# Mutating a nanobody against a large polyvalent protein-associated domain

The target was a large polyvalent protein-associated domain-containing protein from the Microgenomates group, and the sequence used may be a single domain of it.

Target: MAKGKRKSKFDKARDKAHRFYFNKWRGNEKTTPAFGQKIRVTRSGWNHLINPYHKRTKVEQARRFEVLPLARKLLEEAQTFQEHRKDNFGHYFAFVGYVGGRKIKVVVRSKTFHGQKFFFSVMIVL

Starting nanobody: DVQLVESGGGLVNPGGSLRLSCAASGRTFSTQDMGWFRQAPGKEREFVVAIGWDGRTLDAVSLEGRFTISRDNAKNTVYLQINSLRPEDTAVYYCASARGGDFFFASTVGYMDYWGQGTLVTVSS

Folding the sequences together gives this model.
Amino acid sequence: MAKGKRKSKFDKARDKAHRFYFNKWRGNEKTTPAFGQKIRVTRSGWNHLINPYHKRTKVEQARRFEVLPLARKLLEEAQTFQEHRKDNFGHYFAFVGYVGGRKIKVVVRSKTFHGQKFFFSVMIVL
Amino acid sequence: DVQLVESGGGLVNPGGSLRLSCAASGRTFSTQDMGWFRQAPGKEREFVVAIGWDGRTLDAVSLEGRFTISRDNAKNTVYLQINSLRPEDTAVYYCASARGGDFFFASTVGYMDYWGQGTLVTVSS
């Protein structure tokens, strides 16, 4: 079947975010000020971001996709996290900031407090 | 629609313990993520602890494990156990619920869809 059909706004946002995540960000992570290490971008983080249980509407999910490049920028520039959470599976560090005219929160996860950090998710705060 | 009513607040001595309850109305309690927040006078509402519909919890590390959430789906009730109370724990405590989403944002006020009216906890010397 030819790829001639018009994509929805959601599909366009998802596809753009997917290309950014896997082609521009993953494998090109920079050492971050908050942890003195690269925050790794992985398939597992993408699967979490797209999990249907983690979204309420297609509009809300599309907005999370749209701000994904801002999440990268926030993590590369922020001097420290603002929130530290934990559960039985690990540690969660939340970064909150204004980037690109949007207030966003980004969650970074690690198995242990000092261990390797991984991008986990992003949300617009408002 | 969900209505949330907190109870169990009051005056307690430092080092004491208190258990707050949040009674939920509505048929969807067992599918809701639940959280406790607090607001001291002149401060922003801050996250305390959350529990997912699946029983997974998310704790604020800065609160040093003194706050434990639990839920009883049979009673449509969420509990907050507060131990080793300190004067800085004085605040109005709010129960909140959300219809879903990424649970790891449950520490964010905007994640929550419904809020109770709050119950006052005062810790004195």

Residues are numbered sequentially along each chain, not by an antibody scheme. All structures and outcomes were computed predictions, and binding was never measured.

The site combined target strands, carrying His84 to Asp87, Tyr92, Lys105, Val107 and Phe120 to Met123, with the helical residues His48, Tyr53, His54 and Arg64. Binder Asp59, in CDR2, and Val61, in the framework, paired backbone to backbone with target Lys86 and His84. In CDR3, binder Phe104 and Phe105 lay against the strands, while Asp102 formed a salt bridge with target Arg64. Each step mutated the best design so far, called the parent.

Step 1. Mutating glycine 100 to tryptophan, aspartate 102 to glutamate and phenylalanine 104 to isoleucine, all in CDR3, was predicted to strengthen binding. Trp100 rested on target Tyr53 and Lys55, where glycine had made no lasting contact. The longer Glu102 kept the hydrogen bonds to target His48 and Ser121 and the salt bridge to Arg64, and added a bridge to target Arg56. Ile104 stayed against target Tyr92 and Phe120 but exchanged His48 for the nonpolar Val107. Together these gains apparently outweighed the loss of binder Ser107's hydrogen bonds, and all three mutations were carried forward.

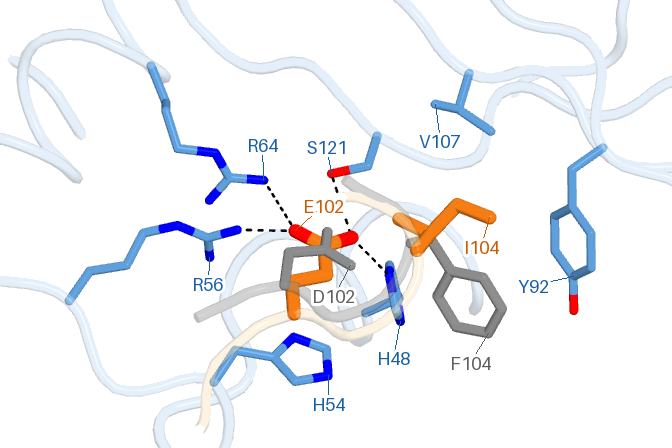
Aspartate 102 to glutamate and phenylalanine 104 to isoleucine, with old side chains gray, new ones orange, and target His48, Arg56, Arg64, Tyr92 and Val107 among the blue residues. The close-ups each come from a single predicted structure, whose polar contacts are dashed; the text goes by what most predictions agree on, which may be fewer bonds.

Step 2. With tryptophan 100 to lysine, isoleucine 104 to valine and threonine 108 to asparagine, predicted affinity was lower. Lys100 kept target Tyr53 but lost Lys55, while Val104 retained isoleucine's partners. Asn108 still hydrogen-bonded to target Lys105 but lacked threonine's contact with Met123. Reduced CDR3 packing was a plausible cause, and the parent was kept.

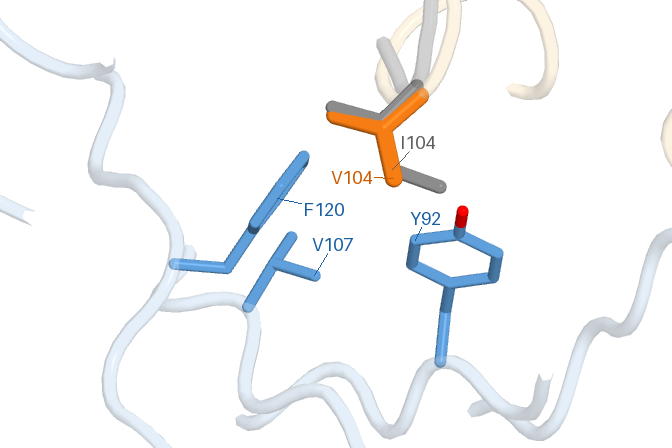
Isoleucine 104 to valine beside target Tyr92, Val107 and Phe120.

Step 3. Leucine 58 to methionine, in CDR2, made the modelled interaction much weaker. Both side chains lay against target Arg85, so the contacts did not explain the difference. Leucine, whose branched shape may fit better, was retained.

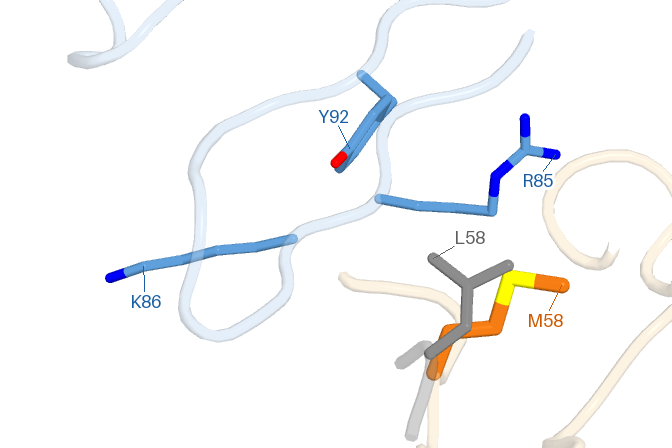
Leucine 58 to methionine near target Arg85, Lys86 and Tyr92.

Step 4. Threonine 57 to isoleucine, leucine 58 to aspartate and isoleucine 104 to leucine were together predicted to weaken binding greatly. The nanobody could no longer be placed reliably, so its new contacts were unknown. Losing the leucine against target Arg85 may have mattered, but the effects could not be separated, and all three mutations were discarded.

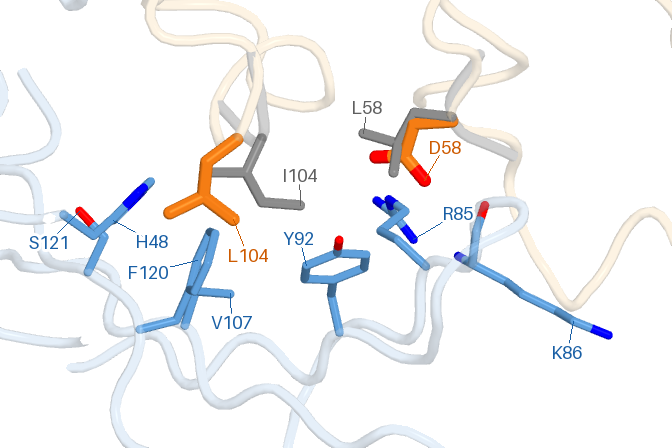
Isoleucine 104 to leucine and leucine 58 to aspartate, laid onto the parent's pose near target Arg85, Tyr92, Val107 and Phe120.

Step 5. On mutating threonine 108 to alanine, the modelled interface deteriorated sharply, and no dependable binding position emerged. Threonine had offered a hydrogen bond to target Lys105 and packing against Met123. Alanine lacks both its hydroxyl and its branching methyl, suggesting that this small residue helped anchor CDR3. Thr108 stayed.

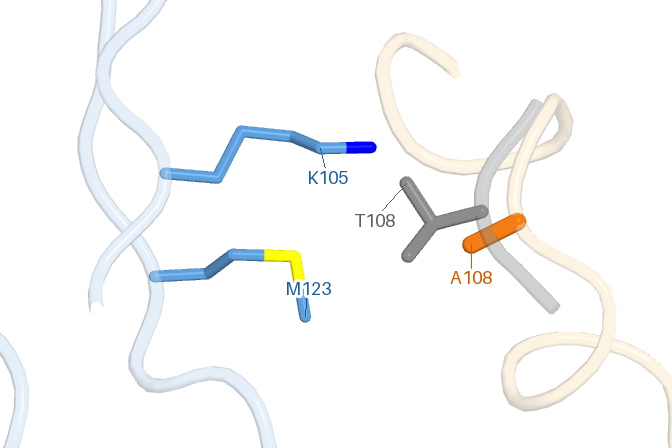
Threonine 108 to alanine with target Lys105 and Met123.

Step 6. Arginine 56 to leucine with aspartate 59 to glutamine, both in CDR2, gave a much lower predicted affinity and left the binding geometry uncertain. Binder Arg56 had formed a salt bridge with target Asp87, which leucine cannot make. Asp59 had bonded to target Lys86 through its backbone, which glutamine could in principle also do. The lost charge was thus a possible cause, and neither mutation was kept.

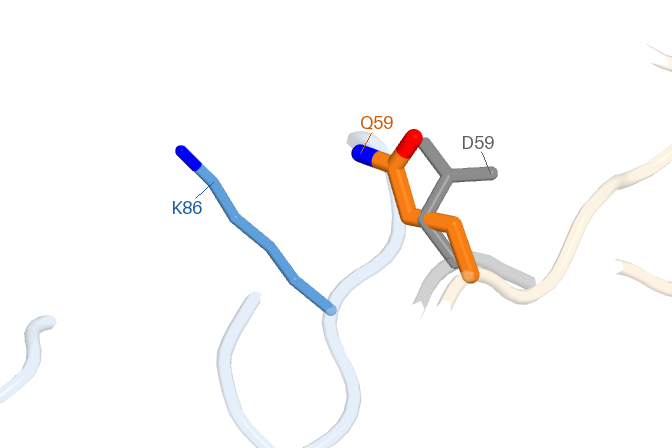
Aspartate 59 to glutamine, superimposed on the parent's pose beside target Lys86.

Step 7. Tyrosine 111 to tryptophan, in CDR3, made the modelled interaction stronger. Tyrosine had found no consistent partner, whereas tryptophan lay against target Arg56 and hydrogen-bonded to it through the backbone. That arginine also switched its salt bridge from binder Glu102 to Asp113. A broad indole ring suits arginine's flat, positive end, which probably compensated for the nearby positive charge of binder Arg99. This variant became the parent.

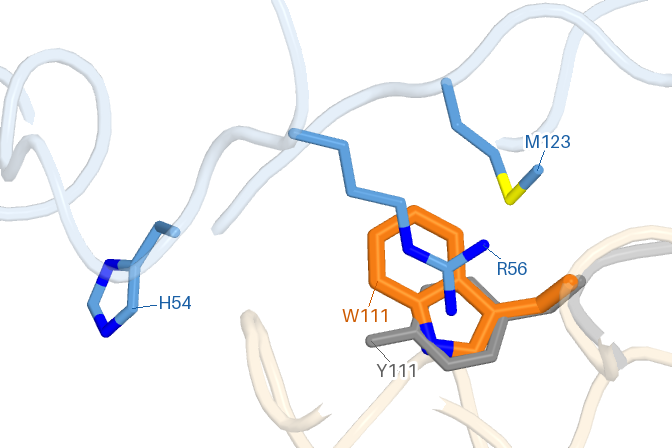
Tyrosine 111 to tryptophan with target His54, Arg56 and Met123.

Step 8. After aspartate 59 to tryptophan and tryptophan 100 to phenylalanine, predicted affinity was higher. Trp59 preserved the backbone pairing with target Lys86 and added packing against Lys86 and Asp87. Phe100 met target Tyr53, as tryptophan had. The new contacts pointed toward position 59, although neither mutation was tested alone. Both passed into the parent.

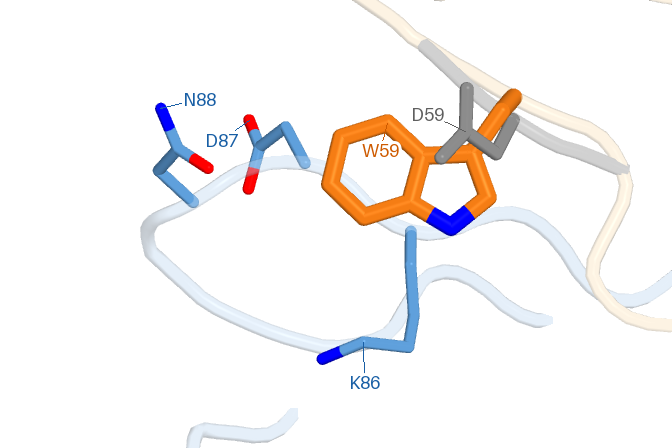
Aspartate 59 to tryptophan alongside target Lys86, Asp87 and Asn88.

Step 9. Serine 107 to glycine and aspartate 113 to asparagine, in CDR3, were predicted to weaken binding. Gly107 gained a backbone hydrogen bond to target Arg85, but neutral Asn113 lost the salt bridge to target Arg56. Packing also disappeared between binder Trp111 and that arginine, and between binder Thr108 and target Met123. The acid may have held the arginine against the indole. The parent was unchanged.

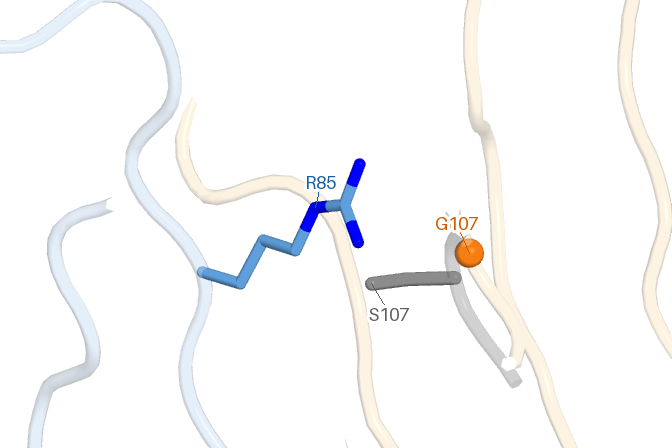
Serine 107 to glycine next to target Arg85.

Step 10. Serine 107 to aspartate caused the modelled interface to deteriorate severely. Serine had only grazed target Arg85, and aspartate only grazed Arg64 and Met123, but the nanobody shifted and its Glu102 lost the hydrogen bonds to target His48 and Ser121. A charge at a lightly engaged position thus appeared able to disturb contacts elsewhere. Serine was retained.

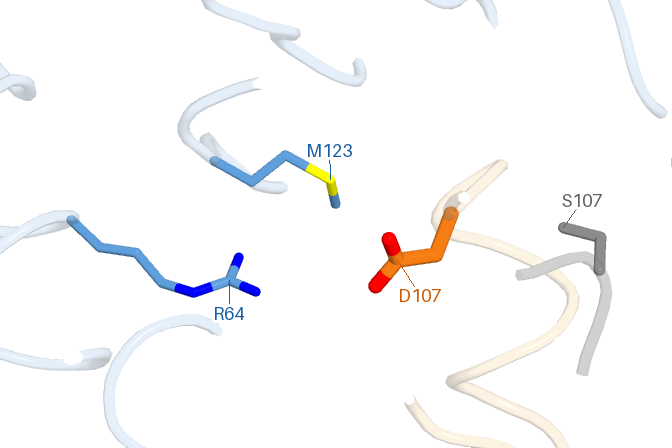
Serine 107 to aspartate near target Arg64 and Met123, with the parent laid onto the new pose.

Step 11. Tryptophan 59 to glutamate, threonine 108 to methionine and tryptophan 111 to tyrosine made the modelled interaction far weaker. Glu59 kept the backbone pairing but lost target Asp87. Met108 touched target Lys105 and Met123 without threonine's hydrogen bond, and Tyr111 no longer engaged target Arg56. Each loss could have contributed, and the variant was dropped.

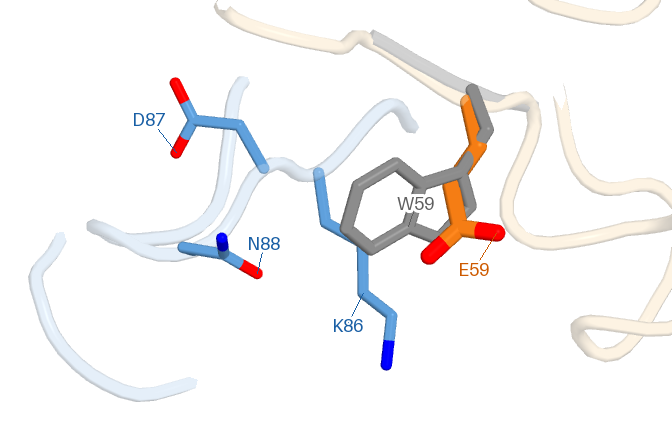
Tryptophan 59 to glutamate beside target Lys86, Asp87 and Asn88.

Step 12. For threonine 57 to valine, glycine 101 to arginine and phenylalanine 105 to asparagine, predicted affinity was far lower. Val57 remained peripheral, while Arg101 gained packing against target Tyr53 and His54 and a hydrogen bond to the Tyr53 backbone. Phe105 had covered target Val107, Ser121, Val122 and Met123, but the small, polar asparagine reached only Met123. Uncovering this largely nonpolar patch was the likeliest cost, and the parent stood.

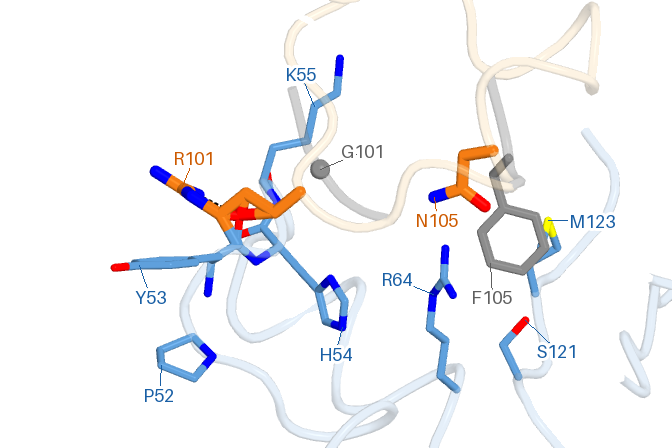
Phenylalanine 105 to asparagine and glycine 101 to arginine, with target residues including Tyr53, His54, Ser121 and Met123.

Step 13. Combining tryptophan 59 to aspartate, glycine 101 to tyrosine and tryptophan 111 to tyrosine was predicted to weaken binding substantially. Asp59 kept only the backbone bond to target Lys86, and Tyr111 met target Met123 instead of Arg56. Tyr101 gained contact with target His54 and Lys55, apparently without making up for the two tryptophans. None of these mutations was adopted.

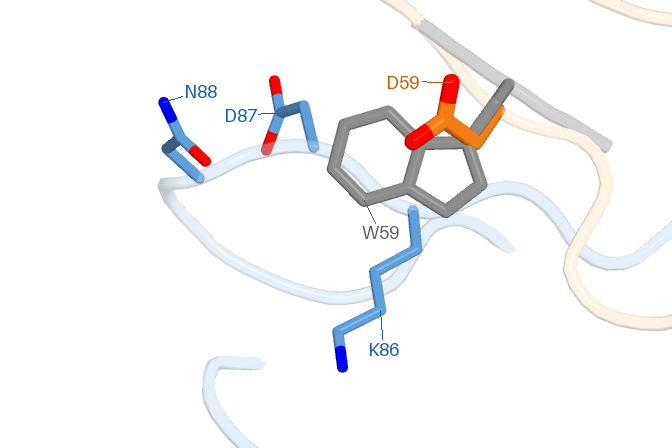
Tryptophan 59 to aspartate near target Lys86, Asp87 and Asn88.

Step 14. With glycine 101 to asparagine and phenylalanine 105 to lysine, the modelled interface deteriorated greatly. Asn101 made much the same contacts as arginine in step 12. The binder's new lysine formed a salt bridge with target Glu60, but approached the positive target Arg56 and Arg64 and kept only Met123 of phenylalanine's partners. Binder Glu102 also lost hold of target His48. Lost packing and charge repulsion probably both contributed, and the parent was kept.

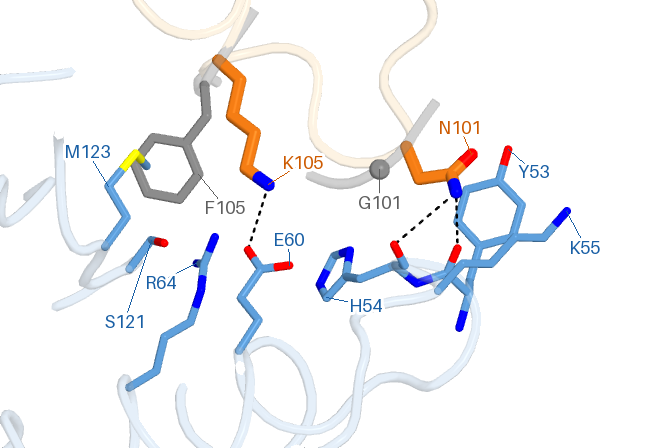
Phenylalanine 105 to lysine and glycine 101 to asparagine, with target residues including Tyr53, His54, Glu60, Arg64 and Met123.

Step 15. Leucine 58 to glutamate gave a much lower predicted affinity, and the complex could not be modelled with confidence. Leucine had rested against target Arg85 and Tyr92. An acid might seem a natural partner for arginine, but this result, with steps 3 and 4, suggested a need for a particular nonpolar shape. Leu58 remained.

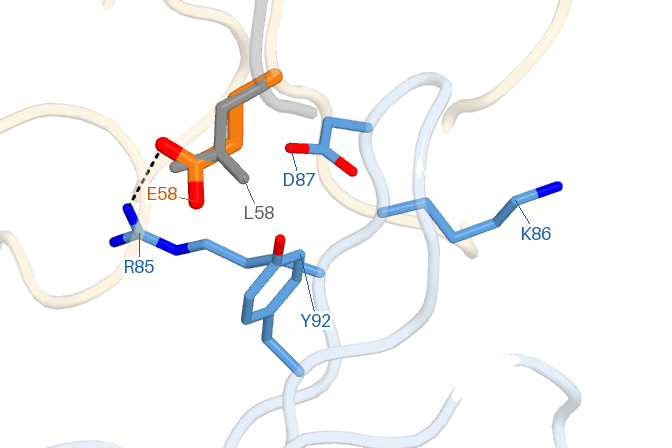
Leucine 58 to glutamate with target Arg85, Lys86, Asp87 and Tyr92.

Step 16. Isoleucine 104 to threonine and aspartate 113 to valine made the modelled interaction much weaker. The smaller, more polar Thr104 kept target Tyr92 and Phe120 but lost Arg85 and Val107. Val113 gave up the salt bridge to target Arg56 and, as in step 9, binder Trp111 stopped packing against that arginine. Either mutation could have loosened CDR3, and both were rejected.

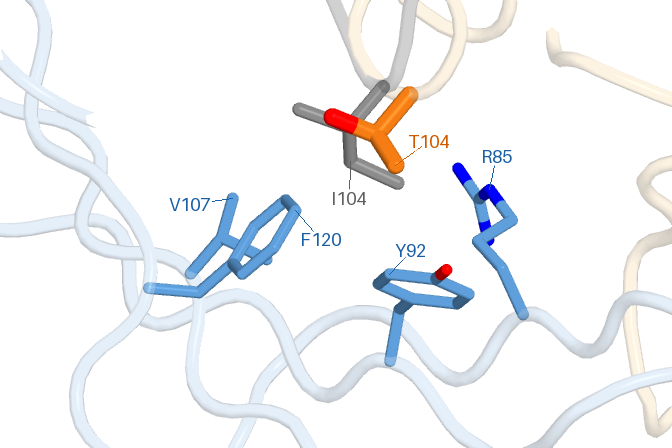
Isoleucine 104 to threonine among target Arg85, Tyr92, Val107 and Phe120.

The best design came from step 8 and differed from the start by Trp59, Phe100, Glu102, Ile104 and Trp111. Its interface was modelled with confidence, and its predicted affinity was far higher than the starting nanobody's.

Final nanobody: DVQLVESGGGLVNPGGSLRLSCAASGRTFSTQDMGWFRQAPGKEREFVVAIGWDGRTLWAVSLEGRFTISRDNAKNTVYLQINSLRPEDTAVYYCASARFGEFIFASTVGWMDYWGQGTLVTVSS

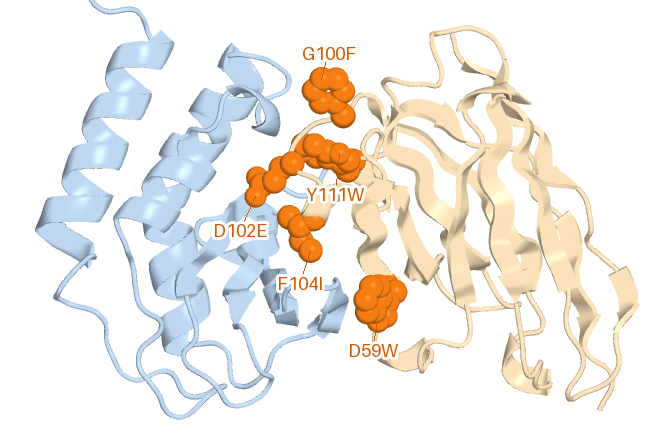
The final complex, with the target pale blue, the binder pale orange and the side chains that differ from the start as orange spheres.

Along the target strand from His84 to Asp87, the predictions favored backbone pairing through binder positions 59 and 61, with leucine at 58 and tryptophan at 59. Over the patch formed by target Tyr92, Val107, Phe120 and Met123, they favored the hydrophobic binder residues Ile104 and Phe105, with Thr108 hydrogen-bonding to target Lys105. On the helical side, they favored an aromatic ring at binder position 100 against target Tyr53, and an acid at 102 reaching target His48, Arg64 and Ser121. Target Arg56 was best met by binder Trp111 and Asp113 together.

Single mutations supported Leu58, Ser107, Thr108 and Trp111, while the other preferences were inferred from contacts and combined mutations. The predictions argued against methionine or an acid at binder position 58, aspartate at 107 and alanine at 108. Less directly, they disfavored a polar residue at 105 and loss of the acid at 113, and no variant with a larger residue in place of Gly101 improved on its parent.